# Designing a minibinder against an FHA domain-containing protein

Target, an FHA domain-containing protein: MASLSQLVDNVVVNTFELQQPVIRIGRRPDNNICIDEISVSGQHAVIEVVPNAYLEGTVDFYIVDSNSTNGTFVNDLRVEGRQRLNSNDMIRIGWNEFRFIDEEENALEKTAYILD

Starting binder: STEALFTKAFLRHVVAAERRADRREKEIMSEGGGKTLAEKEAEVKRLYEELLKEIPEIPEKLREKFAEAARSGGASQEELAQ

Computed backbone of the complex, before any changes:
């Protein structure tokens, strides 16, 4: 299960579950995640959910900036291409901050050394 | 490629290692302070070179991904996923 949690002054004010193969983020109401705030482009960014080639049932999350006015940032670094998201990454879209959580990635790291 | 040649536990280890390396690469590239881009790229190259040494039997596509990241310092990694 993966989510974006919107933060204001370090407090979670909204949480969005990432359950579609493509999650569109922007100001327009036809986005999967609608952020009605002037610093956000109408179609601002996309999160793509891609099956992992090596572990069945595991997915990777990628973020792409949709040529937004103010840019998309991951851990204060501007997204220039297609960028993989790690659990606990901080995403900034305009002036809005989100924490990305991938619970399956956290579980994988805890159990990766268990041998059959 | 034959996934049947690798145990599930081994593949979990390899994927976890890849994800840790990706996280460390992002940390290196996002560091503030006095490091130049060239110095950051050198650190990323070393990261992936060491990963390749520690996991000698990995799927060929993943080996190619790590090798390219080591040569380029991570800059062209997404192009290898094609």
């Amino acid at each position: 299960m993966a989510s974006l949690s919107q933060l204001v002054d370090n407090v979670v004010v909204n949480t969005f579950e990432l359950q579609q193969p493509v999650i569109r983020i922007g100001r327009r109401p036809d986005n999967n995640i609608c952020i009605d705030e002037i610093s956000v482009s109408g179609q601002h960014a996309v999160i793509e959910v891609v099956p992992n080639a090596y572990l069945e049932g595991t997915v990777d999350f990628y973020i792409v900036d949709s040529n937004s006015t103010n840019g998309t940032f991951v851990n204060d670094l501007r997204v220039e291409g297609r960028q993989r998201l790690n659990s606990n990454d901080m995403i900034r879209i305009g002036w809005n901050e989100f924490r990305f959580i991938d619970e399956e990635e956290n579980a994988l790291e805890k159990t990766a050394y268990i041998l059959d | 490629s034959t996934e049947a040649l690798f145990t599930k536990a081994f593949l979990r280890h390899v994927v976890a290692a890849e994800r840790r390396a990706d996280r460390r690469e992002k940390e290196i590239m996002s560091e503030g302070g006095g490091k130049t881009l060239a110095e950051k790229e050198a650190e990323v190259k070393r990261l992936y070179e060491e990963l390749l040494k520690e996991i000698p039997e990995i799927p060929e596509k993943l080996r190619e991904k790590f090798a390219e990241a080591a040569r380029s310092g991570g800059a062209s990694q997404e192009e290898l996923a094609q």

Every structure here, and every rise, fall or lack of change in binding, is computed rather than measured.

## The middle of helix 1

Step 1 makes V15L+R19Q in the binder's first helix, and computed binding goes down. Neither this variant nor the starting design can be placed reliably on the target, so contacts offer no explanation. The starting design remains the reference, the best design so far and the basis for the next step.

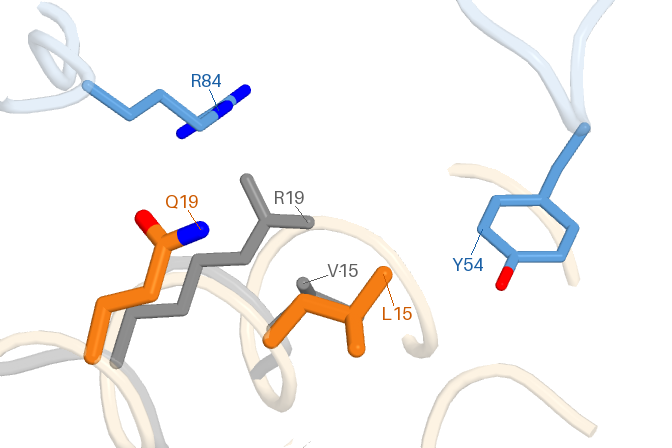
V15L and R19Q near target Y54 and R84, with the old binder laid onto the new pose, old side chains gray, new ones orange and target residues blue. Dashes in these pictures mark polar contacts in a single prediction; only those that persist from model to model count as bonds in the text.

Step 2 makes A16V+E41K, and computed binding goes up sharply. The binder now has a well-defined pose, with V16 against L108 and A112 of the target, while K41 on helix 2 makes no lasting contact. Valine's extra hydrophobic bulk plausibly anchors helix 1, although the mutations are not tested separately. Both enter the reference.

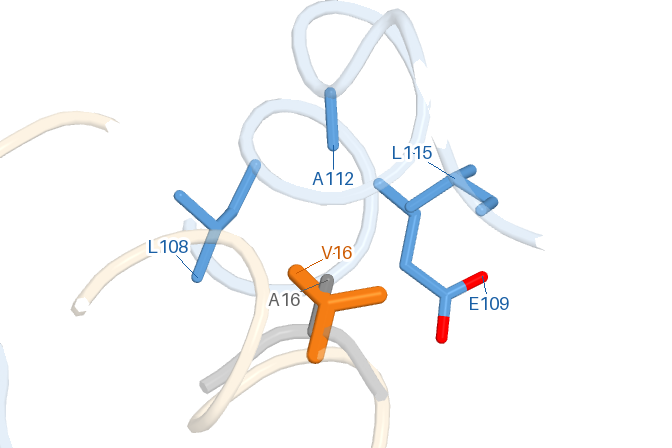
A16V beside target L108, E109, A112 and L115.

## Helix 1 and the binder's loops

With K26Y+P59I+E78A in step 3, computed binding goes down. On helix 1, K26 forms a salt bridge with target D89 and hydrogen bonds to target N86 and the R84 backbone. In a shifted pose, tyrosine instead bonds to the target's V74 backbone and rests on N75, L77 and Q83. In the binder's loops, I59 loses target Y54 and A78 loses target R82. Any of these losses could contribute.

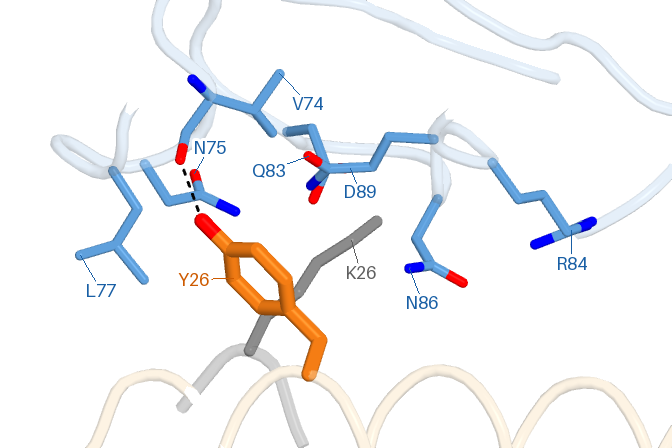
K26Y among target V74, N75, L77, Q83, R84, N86 and D89.

Step 4, V16F+P59E+Q77Y, leaves computed binding about level, and the reference stays. F16 keeps valine's target partners and adds E109. The pose moves, E59 leaves target Y54, and Y77 gives up glutamine's hydrogen bonds along target residues 78 to 83. Either these loop contacts are dispensable or gains elsewhere offset them.

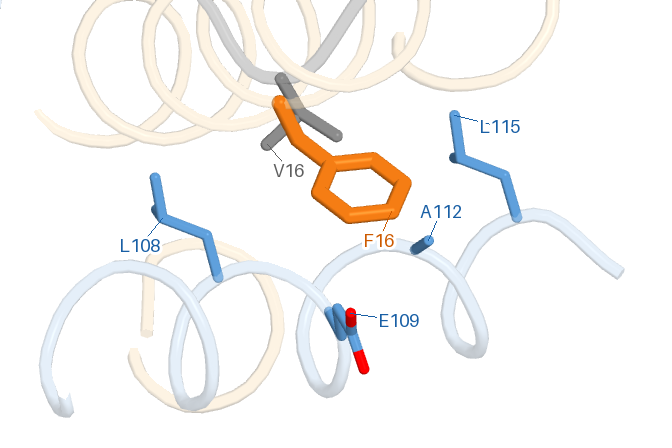
V16F next to target L108, E109, A112 and L115.

Step 5 tries K8G+K26H+E78R, and computed binding goes down. Binder position 8 only grazes target L55 either way. Histidine, shorter than lysine and mostly uncharged, trades K26's polar bonds for contact with target Q83. R78 loses the salt bridge to target R82, as expected when both residues are positive.

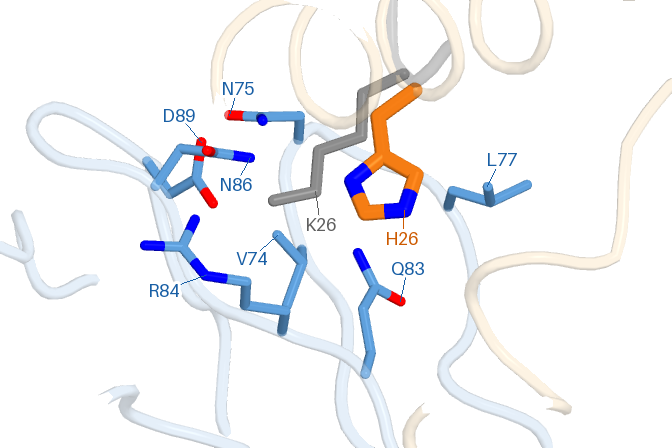
K26H with target Q83, R84, N86 and D89.

After R20W+Q77L in step 6, computed binding goes down steeply, and no reliable pose remains. Leucine cannot make Q77's side-chain hydrogen bonds, but step 4 loses those at no net cost. Suspicion therefore falls on the bulky tryptophan, although the original R20 only brushes target E109.

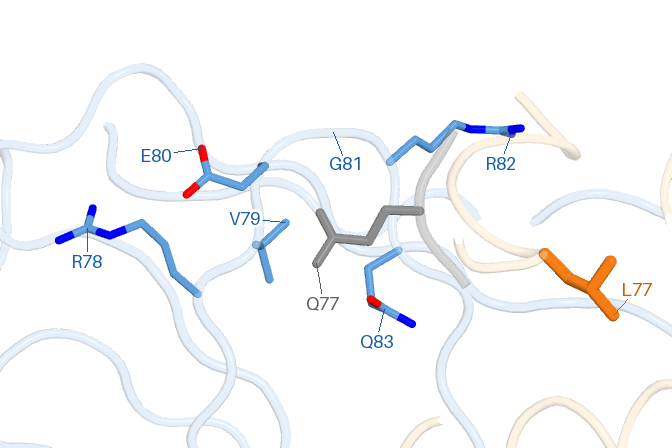
Q77L laid onto the earlier pose, beside target R78 through Q83.

Step 7 brings K8L+R19K+S76D, and computed binding goes far down, leaving the pose uncertain. In the reference, binder R19 forms salt bridges with target D60 and E105 and a hydrogen bond to the V59 backbone. Lysine keeps the charge but lacks the broad guanidinium group that can engage several partners. D76 also adds a charge where the binder backbone bonds to target Q83, so the cause is not isolated.

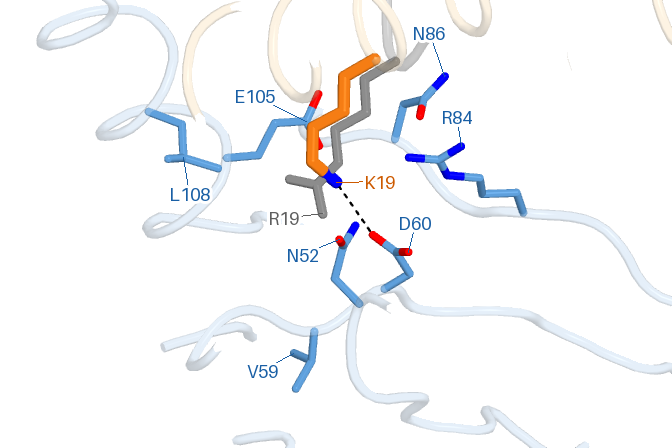
R19K among target V59, D60, R84, N86 and E105.

With L37E+E54S+Q77P in step 8, computed binding holds roughly steady, and none of the mutations is kept. Positions 37 and 54 on helix 2 have little or no contact with the target. Proline drops Q77's hydrogen bonds and merely skims target G81 and R82, again suggesting that this well-connected glutamine contributes little.

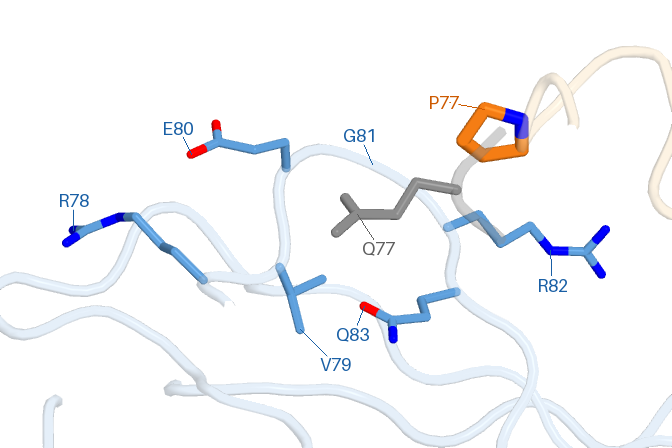
Q77P alongside target R78 through Q83.

Step 9 makes R12K+R19Q+E78Q, and computed binding goes down heavily, with no dependable pose. In the reference, R12 lies against target L55 and L108, while R19 and E78 both form salt bridges across the interface. Neutral glutamines cannot replace those charge pairs, which may explain the fall.

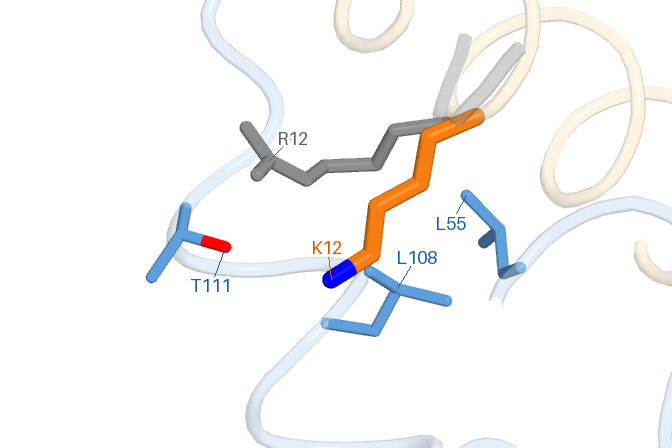
R12K laid onto the earlier pose, near target L55, L108 and T111.

## Around target Y54 and R84

Under R19S+R20M+L62Y in step 10, computed binding goes down sharply and the binder's placement becomes unclear. Serine is too short to span R19's partners, and methionine removes a positive charge near target E109. On helix 3, tyrosine replaces a leucine that sits against target Y54. The three effects cannot be separated.

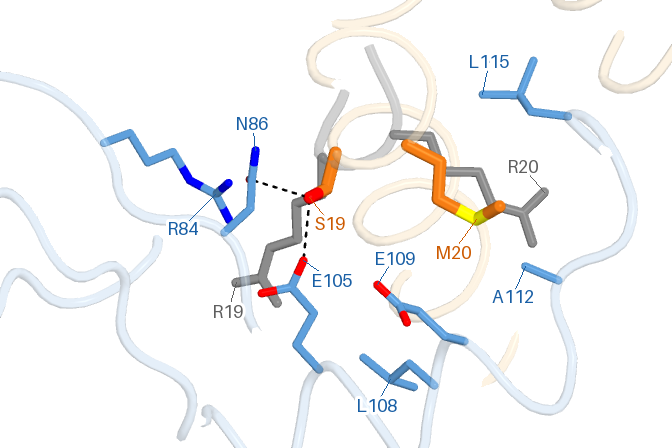
R19S and R20M with target R84, N86, E105, L108 and E109.

Step 11 tests V15L+K26Q+P59F, and computed binding goes down. Binder V15 touches target Y54 and L55; in a shifted pose, leucine keeps L55 but exchanges Y54 for N52 and L108. F59 also loses Y54. Q26 still bonds to the target's R84 backbone but not to N86 or D89, suggesting that this bond alone is a poor substitute for lysine's network.

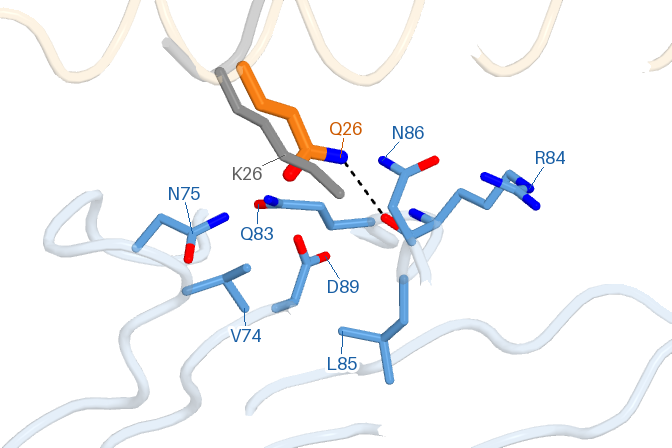
K26Q near target V74, R84, N86 and D89.

In step 12, V15F+K26N+L80W, computed binding goes down. F15 spreads over more of the target, adding N52, T58, E105 and L108, and binder position 80 moves from target V64, G81 and R82 to L77 and Q83. The short N26, however, loses all of lysine's bonds. The added aromatic packing apparently fails to compensate.

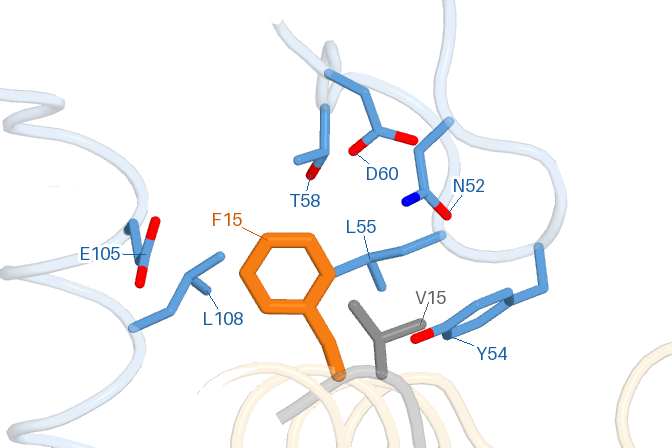
V15F among target N52, Y54, L55, T58, E105 and L108.

Step 13 makes R19M+E54M+E78L, and computed binding goes up. M19 gives up arginine's salt bridges but keeps the backbone hydrogen bond to target N86 and lies against E105 and L108. M54 has no stable contact. L78 swaps the salt bridge with target R82 for a largely hydrophobic patch of V74, L77, V79 and Q83. Covering that patch is a plausible source of the gain, since alanine and arginine at 78 fail to engage it. All three mutations pass into the reference.

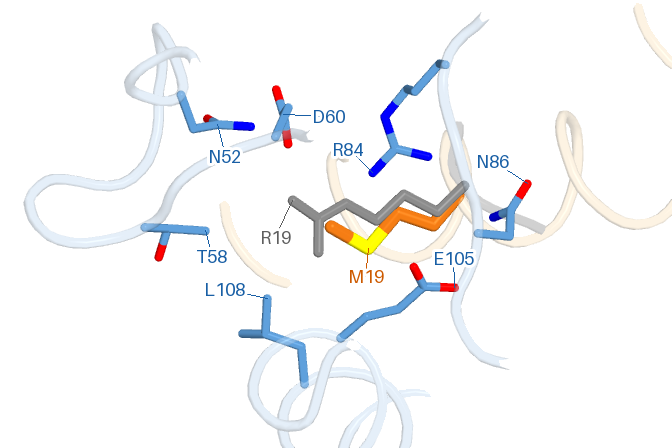
R19M beside target D60, R84, N86, E105 and L108.

With V16T+M29F+P59Y in step 14, computed binding goes down a long way, and the pose is no longer well defined. Threonine matches valine's shape but brings a hydroxyl to the nonpolar contact with target L108 and A112, which is probably costly. The new aromatic rings, at positions that face target L77 and Y54 in the reference, may also interfere.

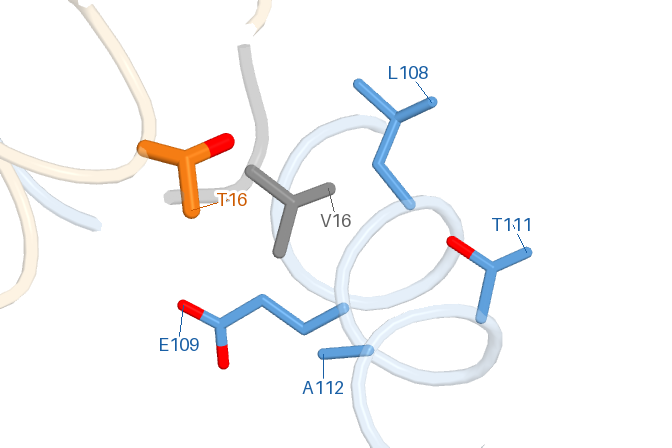
V16T laid onto the earlier pose, with target L108, E109, T111 and A112.

Step 15 introduces D22L+L62H, and computed binding goes down steeply, again without a trustworthy pose. L22 cannot form aspartate's salt bridge with target R84, and H62 offers target Y54 a more polar partner than leucine. Either change could be responsible.

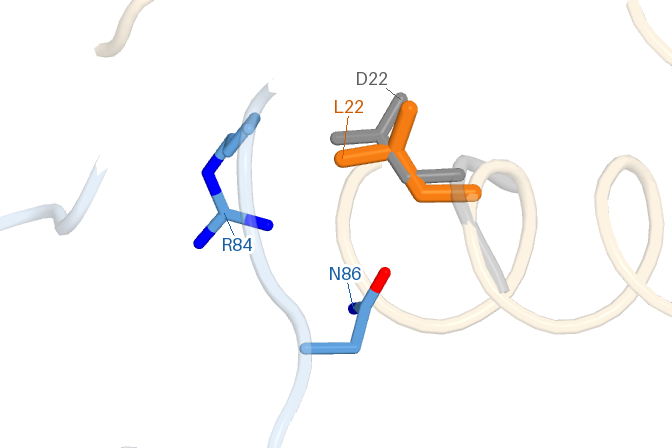
D22L laid onto the earlier pose, near target R84 and N86.

## Along helix 1 and the C-terminal loop

For D22E+K26M+P59W in step 16, computed binding goes far down. E22 preserves the salt bridge to target R84. M26 lies on target V74, N75 and L77 without any of lysine's polar bonds. The pose shifts, and both W59 and L62 come away from target Y54. The result fits a need for lysine at 26, though other changes again accompany its loss.

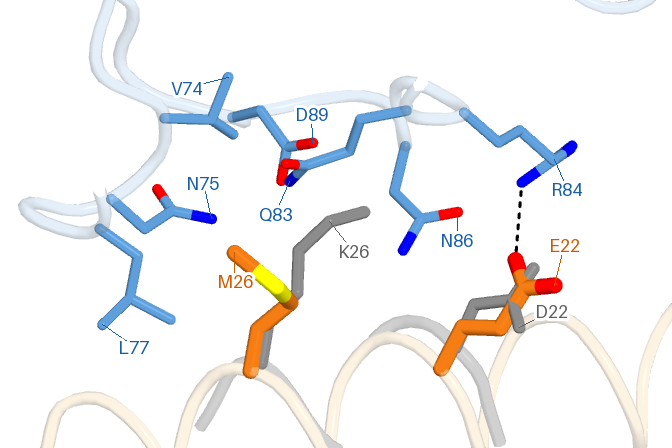
K26M and D22E among target V74, N75, L77, R84, N86 and D89.

Step 17 makes M19R+S30A+K53V, and computed binding goes up. The restored R19 regains its salt bridges to target D60 and E105 and its bond to the V59 backbone, despite the nearby positive charge of R84. A30 touches target L77 as serine does, but with a nonpolar side chain, and V53 makes no persistent contact. Arginine's return is a likely contributor, which would mean that step 13 gains in spite of R19M. This variant becomes the reference.

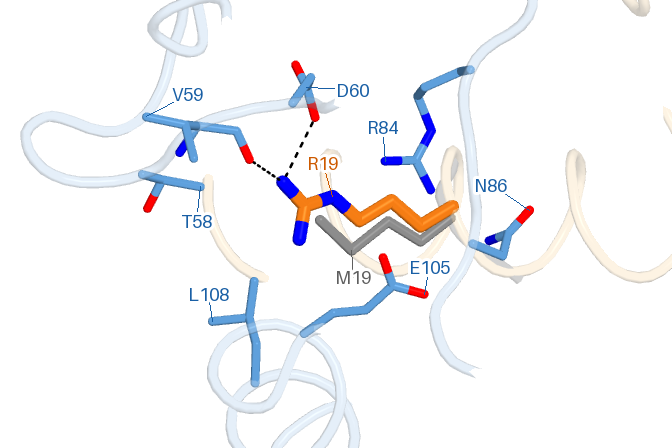
M19R with target V59, D60, R84, N86 and E105.

After R19K+E79N in step 18, computed binding goes down sharply. K19 keeps the salt bridge to target D60 but loses the one to E105 and the bond to V59. N79 loses the backbone pairing with target R78, and binder Q77 loses its own with target E80. A weaker network at 19 and a loosened C-terminal loop probably share the cost.

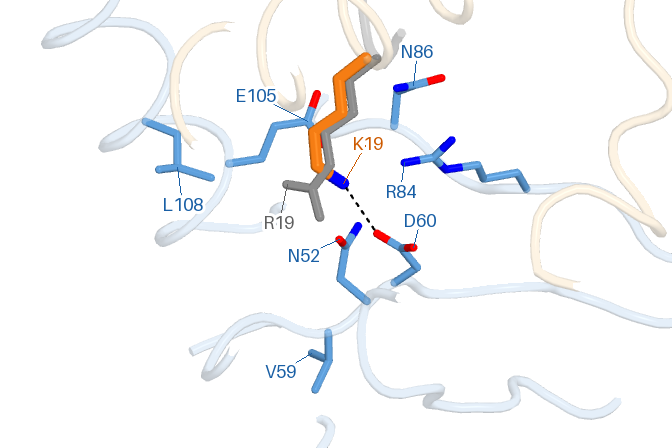
R19K near target V59, D60, R84, N86 and E105.

Step 19 tries R20F+A21W+I55Y, and computed binding goes down heavily, with no reliable placement. The original residues have little or no contact with the target, so the interface does not explain the loss. The large rings might instead disturb the binder's own fold.

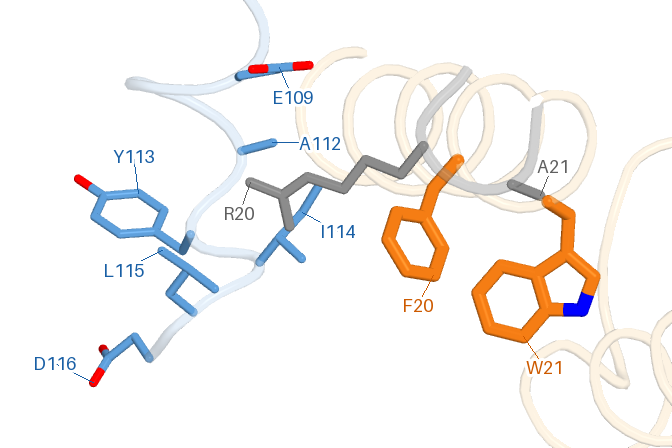
R20F and A21W beside target E109 and A112 through D116.

## What the target wants from a binder

The best design overall is the reference from step 17, with computed binding far above that of the start. It carries A16V+S30A+E41K+K53V+E54M+E78L.

Final binder: STEALFTKAFLRHVVVAERRADRREKEIMAEGGGKTLAEKKAEVKRLYEELLVMIPEIPEKLREKFAEAARSGGASQLELAQ

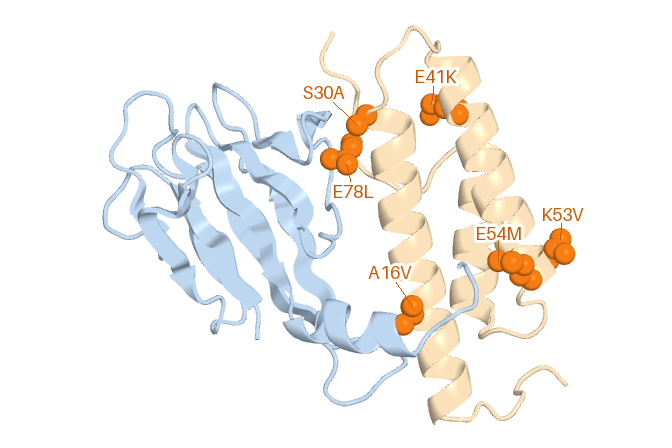
The whole final complex, with the target pale blue, the binder pale orange and side chains that differ from the start as orange spheres.

Every step combines mutations, so preferences at single positions are inferences. The predictions favor a first helix with a nonpolar stretch followed by a charged one. Position 16 suits a hydrophobic side chain against target L108 and A112: valine serves and phenylalanine seems tolerated, while designs with alanine or threonine fare poorly. Binder L11, V15, P59 and L62 surround target Y54, and no variant with a larger residue at 15, 59 or 62 improves computed binding.

In the charged stretch, the predictions favor arginine at 19 for target D60 and E105, an acidic residue at 22 for target R84, and lysine at 26 for target D89 and N86. Binder R23 adds a salt bridge to target E109. Methionine appears workable at 19, whereas every variant with lysine, glutamine or serine there loses computed binding, as does every replacement of K26.

In the C-terminal loop, the favored arrangement is leucine at 78 on target V74, L77 and V79, flanked by backbone hydrogen bonds from binder positions 77 and 79. The side chain at 77 seems to matter little. The predictions argue against trading the charge pairs of helix 1 for bulk, and against large hydrophobic residues at 20, even though that position hardly meets the target.